Scientist: The binder covers a surface of the toxin ParE1/3/4, from Sphaerotilaceae, made of a helical face and a neighbouring strand.

The target sequence is: MSARQLDWRIQAVESLRVILEHIGEHNLDAAKELFGEICKRLKLVTDFPNLYRASERVEGLREIVVTANYVVPYRITPDAVQVVDIVHARRNWPDPSASALAS

The starting minibinder is: DNFVRNLLERILLENGKPARITNDQDDGGRITIDGEVPPEIIEKVVEELRDEIEEVQRFARTKDMDSVRNQLRLLIKILKLIKRIVDLIEKLQ

A model of the two together, with the target as the first chain:
Amino acid sequence: MSARQLDWRIQAVESLRVILEHIGEHNLDAAKELFGEICKRLKLVTDFPNLYRASERVEGLREIVVTANYVVPYRITPDAVQVVDIVHARRNWPDPSASALAS
Amino acid sequence: DNFVRNLLERILLENGKPARITNDQDDGGRITIDGEVPPEIIEKVVEELRDEIEEVQRFARTKDMDSVRNQLRLLIKILKLIKRIVDLIEKLQ
């Protein structure tokens, strides 16, 4: 079975930018490290899609916990792993104002 | 057109696998960025975003990339450019 492709929803790209920009204002090395850890875990998920736990917040998604403070929800499709968002662990997610992204 | 694809691949292949950016804001459809976009659309996007693309290229050529600060600044510039590219492709298609 070939490994799945990695897809990103544009919201996840936006969230990554915002998070890295915010952390980088105070700690450049921490921002770089977070990016590396996210990429490393996503690579694992393309080979092992069920590696991380199912989301208790959104049916049909799974969640990667990265560096204890960030969560990466993703969806498994037949040919891809789709990165849905990147959120701080203490944030309410999914955001009610962003309900269209949950579908 | 190869420039846009290479930017996307560099950011999204950091983990060693090809990745695609999808615009799934609604059920209206997905946009595939990894080279399945018609060449005429890519050419138009490159033309309309010329100044932004040139700024990113200039930053990559002229800044010290051993610096973590400059690596991060470049990454953020690329993520911003990806958003603008996706928005423009969706608008043109």

How do they meet?

Colleague: The binder's second helix lies along the target from I10 to F35, while its second strand pairs with the backbone around target L6 and W8. All structures and outcomes here are computed predictions, unverified by measurement.

Scientist: How does N23F alter the interaction?

Colleague: It is predicted to enhance it. Binder N23, on the second strand, only grazes target I10. In a shifted pose, phenylalanine settles against target W8 and F35, aromatic neighbours that plausibly suit a ring better than a polar amide. This variant becomes the parent sequence, the one to beat.

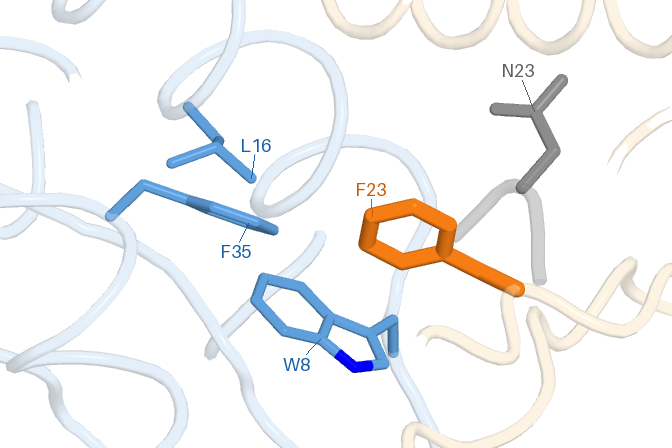
N23F near target W8, L16 and F35, with the old binder overlaid on the new pose; close-ups show old side chains gray, new ones orange and target residues blue. These views use one predicted model apiece and draw its polar contacts as dashes; the text counts only contacts that most of the models share.

Scientist: True or false: I76R with I82M would favor binding.

Colleague: False; the pair is predicted to disfavor it strongly. In the parent's second helix, I76 rests against target E21 and I82 brushes I10 and V13. The variant has no reliable pose, so its contacts cannot explain the loss. Arginine near target R17 might be repelled, but neither change is isolated.

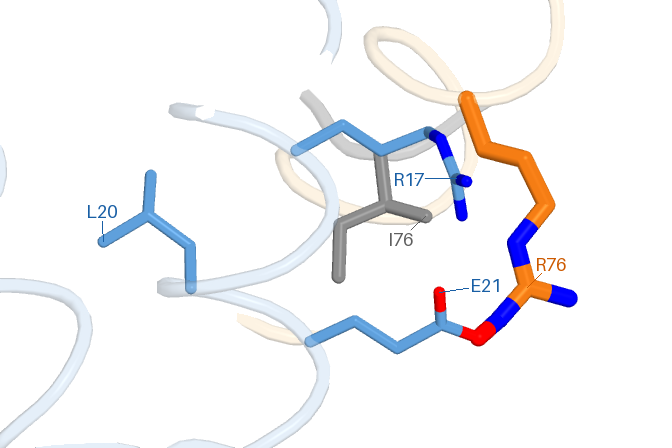
I76R with target R17, L20 and E21.

Scientist: Is I82F alone worth pursuing?

Colleague: No, it is expected to bind worse. Phenylalanine leans on target V13, where isoleucine lightly touches both I10 and V13. That hardly explains the drop, though a rigid ring may fit this spot poorly.

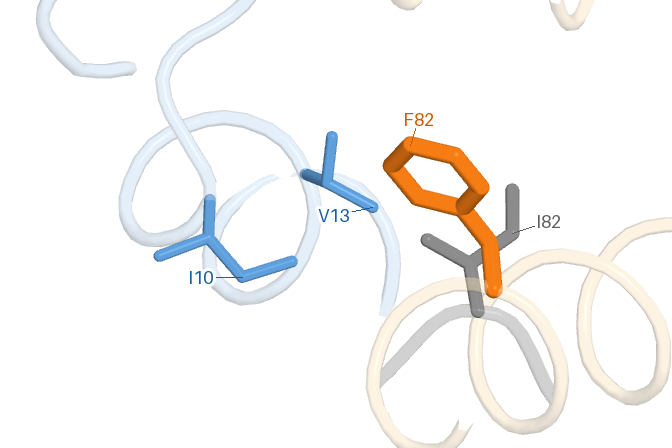
I82F with target I10 and V13.

Scientist: What do L79F and K83L do together?

Colleague: They greatly diminish the predicted interaction. On the binder helix, F79 keeps leucine's partners, target V13, L16 and R17. Position 83 trades target I10 for V13 and still touches E14, now without a complementary charge. The pose moves, and binder L75 loses target L20. Extra bulk may pry the helices apart, but either change could be responsible.

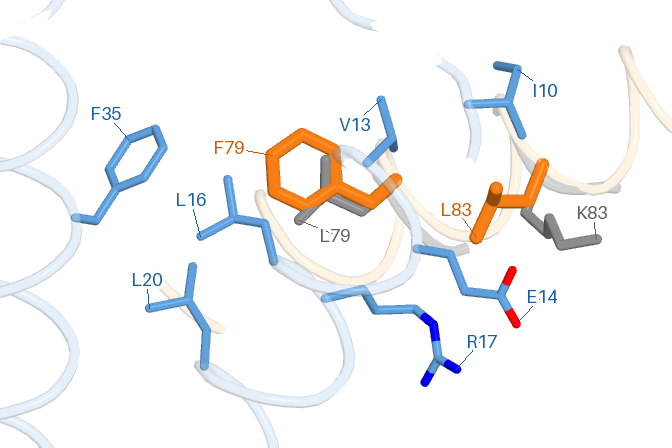
L79F and K83L with target I10, V13, E14, L16, R17, L20 and F35.

Scientist: Would F23V with L75V favor binding over the parent sequence?

Colleague: No, modelled binding is essentially unaffected. Binder V23 gives up the ring's contacts with target W8 and F35, while V75 keeps F35 but loses L20. The pose adjusts and binder Q71 comes to rest against target K32, which may compensate. The parent sequence keeps F23 and L75.

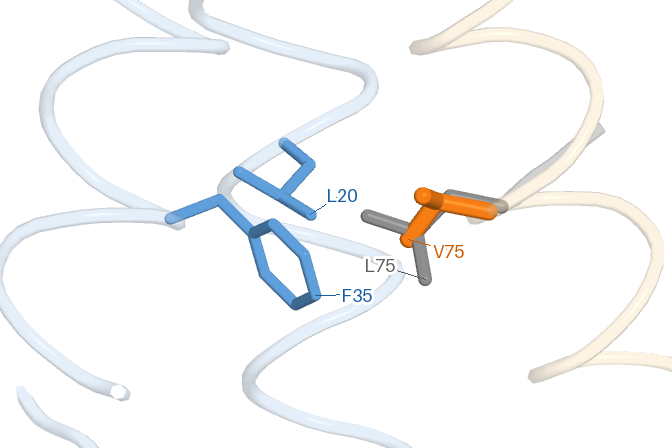
L75V with target L20 and F35.

Scientist: Is L72S worth taking further?

Colleague: No, it is predicted to bind far worse. Binder L72 nestles against target L28 and A31. Serine still touches L28 and hydrogen-bonds to its backbone, but loses A31. As the pose shifts, binder V68 leaves target L28 and binder L79 leaves V13, although Q71 and R73 gain contacts. A hydrogen bond apparently cannot replace the hydrophobic bulk seating this helix.

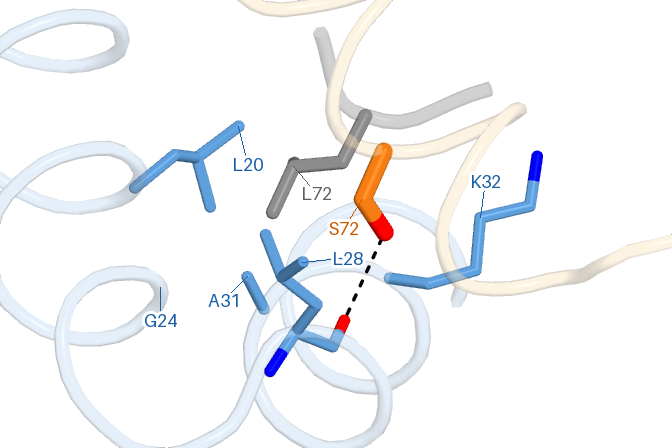
L72S with target L20, G24, L28, A31 and K32.

Scientist: How do R30Y, L75F and V86L affect the interaction?

Colleague: The prediction is a much weaker one. Binder R30, on the third strand, has no lasting target contact in the parent; Y30 lies against Q5 and L6 and forms backbone hydrogen bonds with L6 and W8. On the helix, F75 retains target L20 and F35, and L86 retains I10. But the binder repositions, losing Q71's hydrogen bond to target K32 and L79's contact with V13. The larger helix residues may unseat it, though blame cannot be divided.

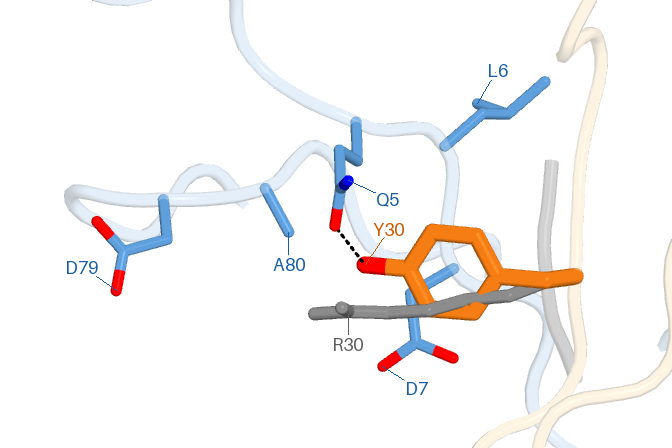
R30Y with target Q5, L6, D7, D79 and A80.

Scientist: True or false: V68A with Q71H would help binding.

Colleague: False; the predictions say it would hurt. On the binder helix, alanine scarcely reaches target L28 and K32, which valine covers, and histidine loses glutamine's hydrogen bond to K32. In the altered pose, binder R30 meets target Q5 and binder I31 meets W8, seemingly too little to offset a looser helix.

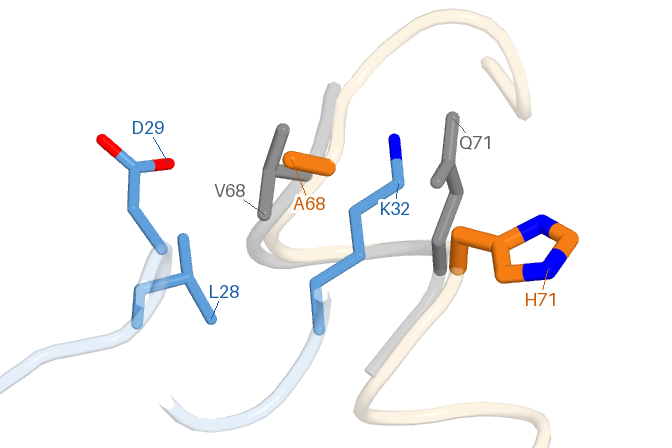
V68A and Q71H with target L28, D29 and K32.

Scientist: Is the variant with L8V, I11V and K80R worth pursuing?

Colleague: Yes, it is expected to bind far better. On the binder's first strand, position 8 still has no stable target contact, but V11 reaches target I10, which I11 does not. On the helix, R80 repeats lysine's salt bridge to target E21 and its contact with the like-charged R17. The pose shifts, bringing binder F3 onto target K32 and F35, and binder R10 onto D7. This new seating may matter more than any single side chain. All three changes enter the parent sequence.

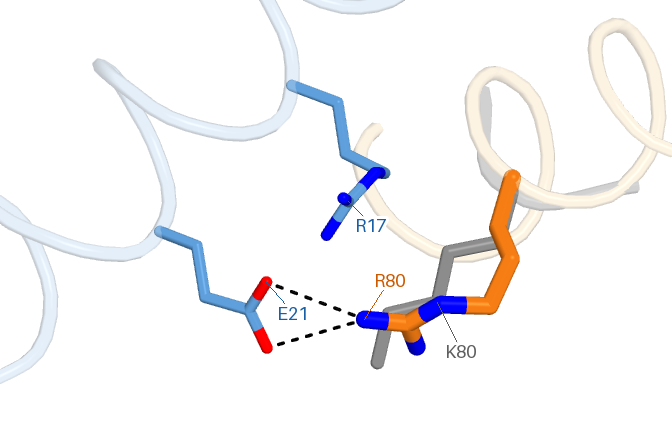
K80R with target R17 and E21.

Scientist: How do D1Q and E9W alter things?

Colleague: They enhance the computed interaction, and both are carried forward. Binder position 1 just skims target K32 either way. On the first strand, E9 touches only target W8, whereas tryptophan spans W8, L16 and F35. Binder I76 also gains target R17 and L20, while binder L12 loses R9. Replacing a charge beside this hydrophobic patch plausibly helps, although D1Q may contribute.

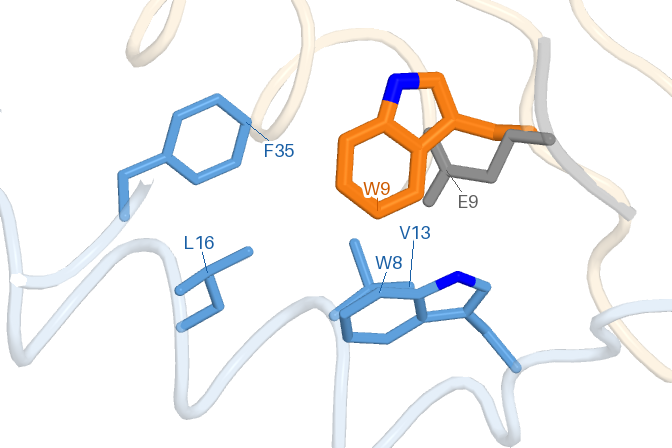
E9W with target W8, V13, L16 and F35.

Scientist: True or false: R10E with V68S would improve on that parent sequence.

Colleague: False; predicted binding stays about level. Binder E10 turns a salt bridge with target D7 into a meeting of like charges, yet keeps its backbone hydrogen bond to W8. Binder S68 retains target L28 and K32 and adds a hydrogen bond to K32. The effects may cancel, or the strand's backbone pairing may matter more than its charge. Neither is kept.

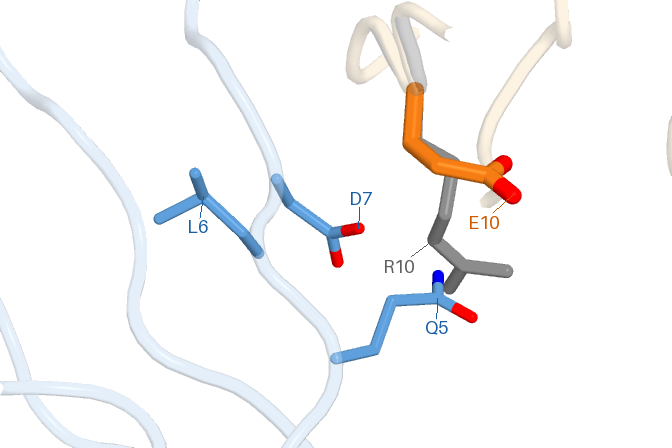
R10E with target Q5, L6 and D7.

Scientist: Does W9L merit pursuing?

Colleague: Not for binding, which is modelled as about unchanged. Leucine keeps target W8 but loses L16 and F35. Binder L7 picks up F35, while binder I82 loses V13. The large ring thus seems dispensable, perhaps because a neighbour fills in. W9 stays.

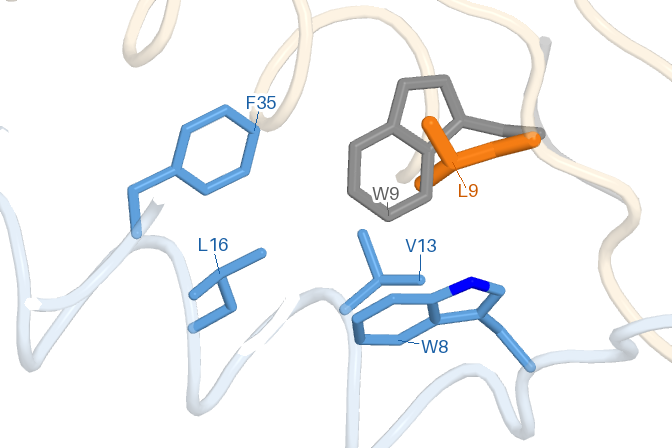
W9L with target W8, V13, L16 and F35.

Scientist: What does V68W do to the interaction?

Colleague: It leaves the predicted strength much as it is. Beyond valine's partners, target L28 and K32, tryptophan reaches A31 and F35 and hydrogen-bonds to the L28 backbone. However, binder W9 loses F35, L72 loses A31 and L75 loses L20. The ring appears to take over surface its neighbours already cover, and V68 remains.

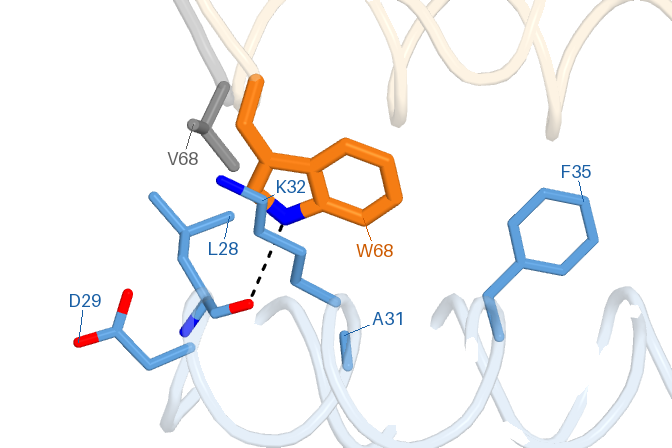
V68W with target L28, D29, A31, K32 and F35.

Scientist: Would V11I with I82V favor binding?

Colleague: No, binding is expected to be about the same, and neither is adopted. Binder position 11 still meets target I10, and position 82 still meets V13. Either branched side chain seems adequate, which suggests that valine at 11 is not essential to this pose.

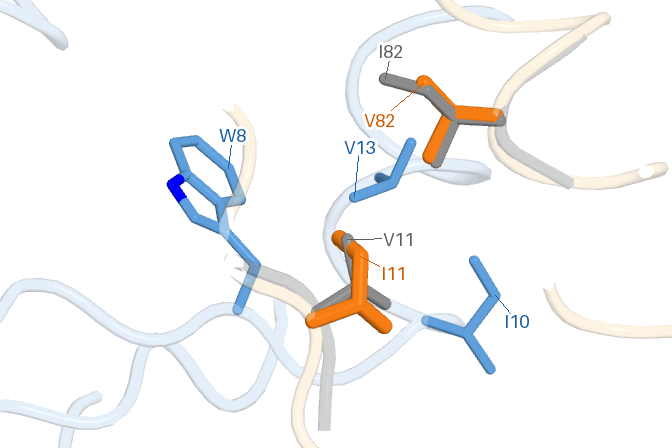
V11I and I82V with target W8, I10 and V13.

Scientist: Is W9V with R69L and R80D worth following up?

Colleague: Not for binding; the prediction barely moves. Binder V9 retains only target W8, and L69 touches L28 as arginine does. Binder D80 loses the salt bridge to target E21 and hardly reaches R17, while binder I76 loses L20. Removing a positive charge near R17 may offset the lost bridge. The parent sequence stands.

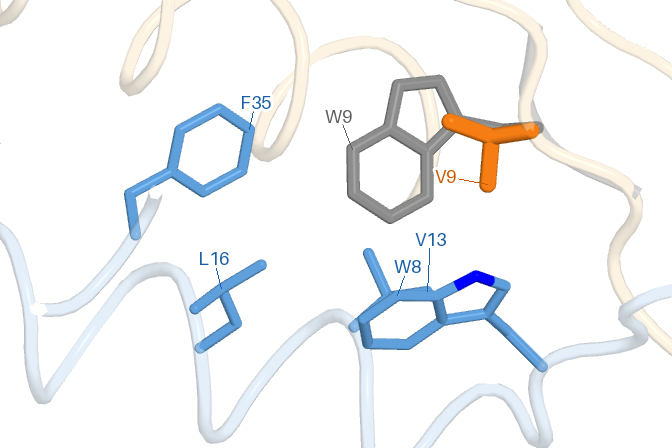
W9V with target W8, V13, L16 and F35.

Scientist: How do R10I, L12R and L72I alter the interaction?

Colleague: They leave it roughly unaltered in the predictions. The salt bridge to target D7 passes from binder position 10 to 12, which loses target Q82, and both keep their backbone hydrogen bonds to W8. Binder I72 holds target A31 and adds L28 and K32, while binder I76 loses R17 and L20. Preserved strand pairing and hydrophobic bulk at 72 probably explain the tolerance. These changes are not kept.

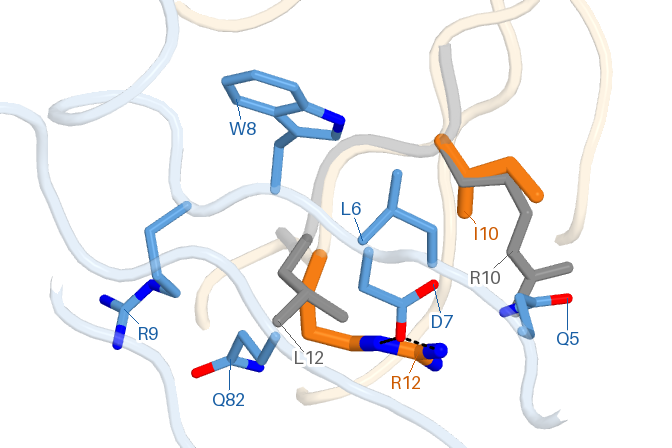
L12R and R10I with target Q5, L6, D7, W8, R9 and Q82.

Scientist: Which design is best overall?

Colleague: The one carrying D1Q, L8V, E9W, I11V, N23F and K80R. It is predicted to bind far better than the start, with a confidently modelled interface. Its first strand now pairs with the target in place of the second, and F23 is no longer among the contacts.

Its sequence is: QNFVRNLVWRVLLENGKPARITFDQDDGGRITIDGEVPPEIIEKVVEELRDEIEEVQRFARTKDMDSVRNQLRLLIKILRLIKRIVDLIEKLQ

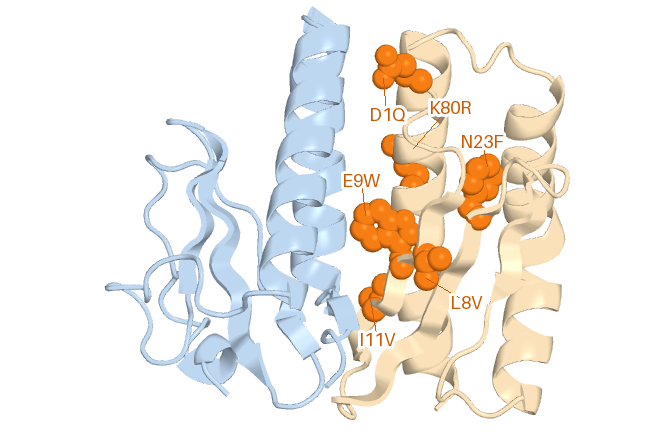
The final complex, with the target pale blue, the binder pale orange and side chains that differ from the start as orange spheres.

Scientist: So what does this target want from a binder?

Colleague: The predictions favor a hydrophobic helix face beside a paired strand. On the binder helix, position 72 wants a leucine-like side chain by target A31. L75, I76 and L79 cover the stretch from target V13 to E21, with L75 also reaching F35, and I82, K83 and V86 meet V13 and I10. On the strand, positions 10 and 12 supply backbone hydrogen bonds to target W8, position 11 suits valine or isoleucine, and position 9 accepts hydrophobic residues of varied size. Binder F3 adds cover over target K32 and F35. Position 68 is permissive, and the salt bridges to target D7 and E21 look negotiable.

The predictions argue against serine at 72 and phenylalanine at 82. With less certainty, because these changes come only in combinations, they also discourage aromatic rings at 75 and 79, arginine at 76, and weakening both 68 and 71 beside target K32.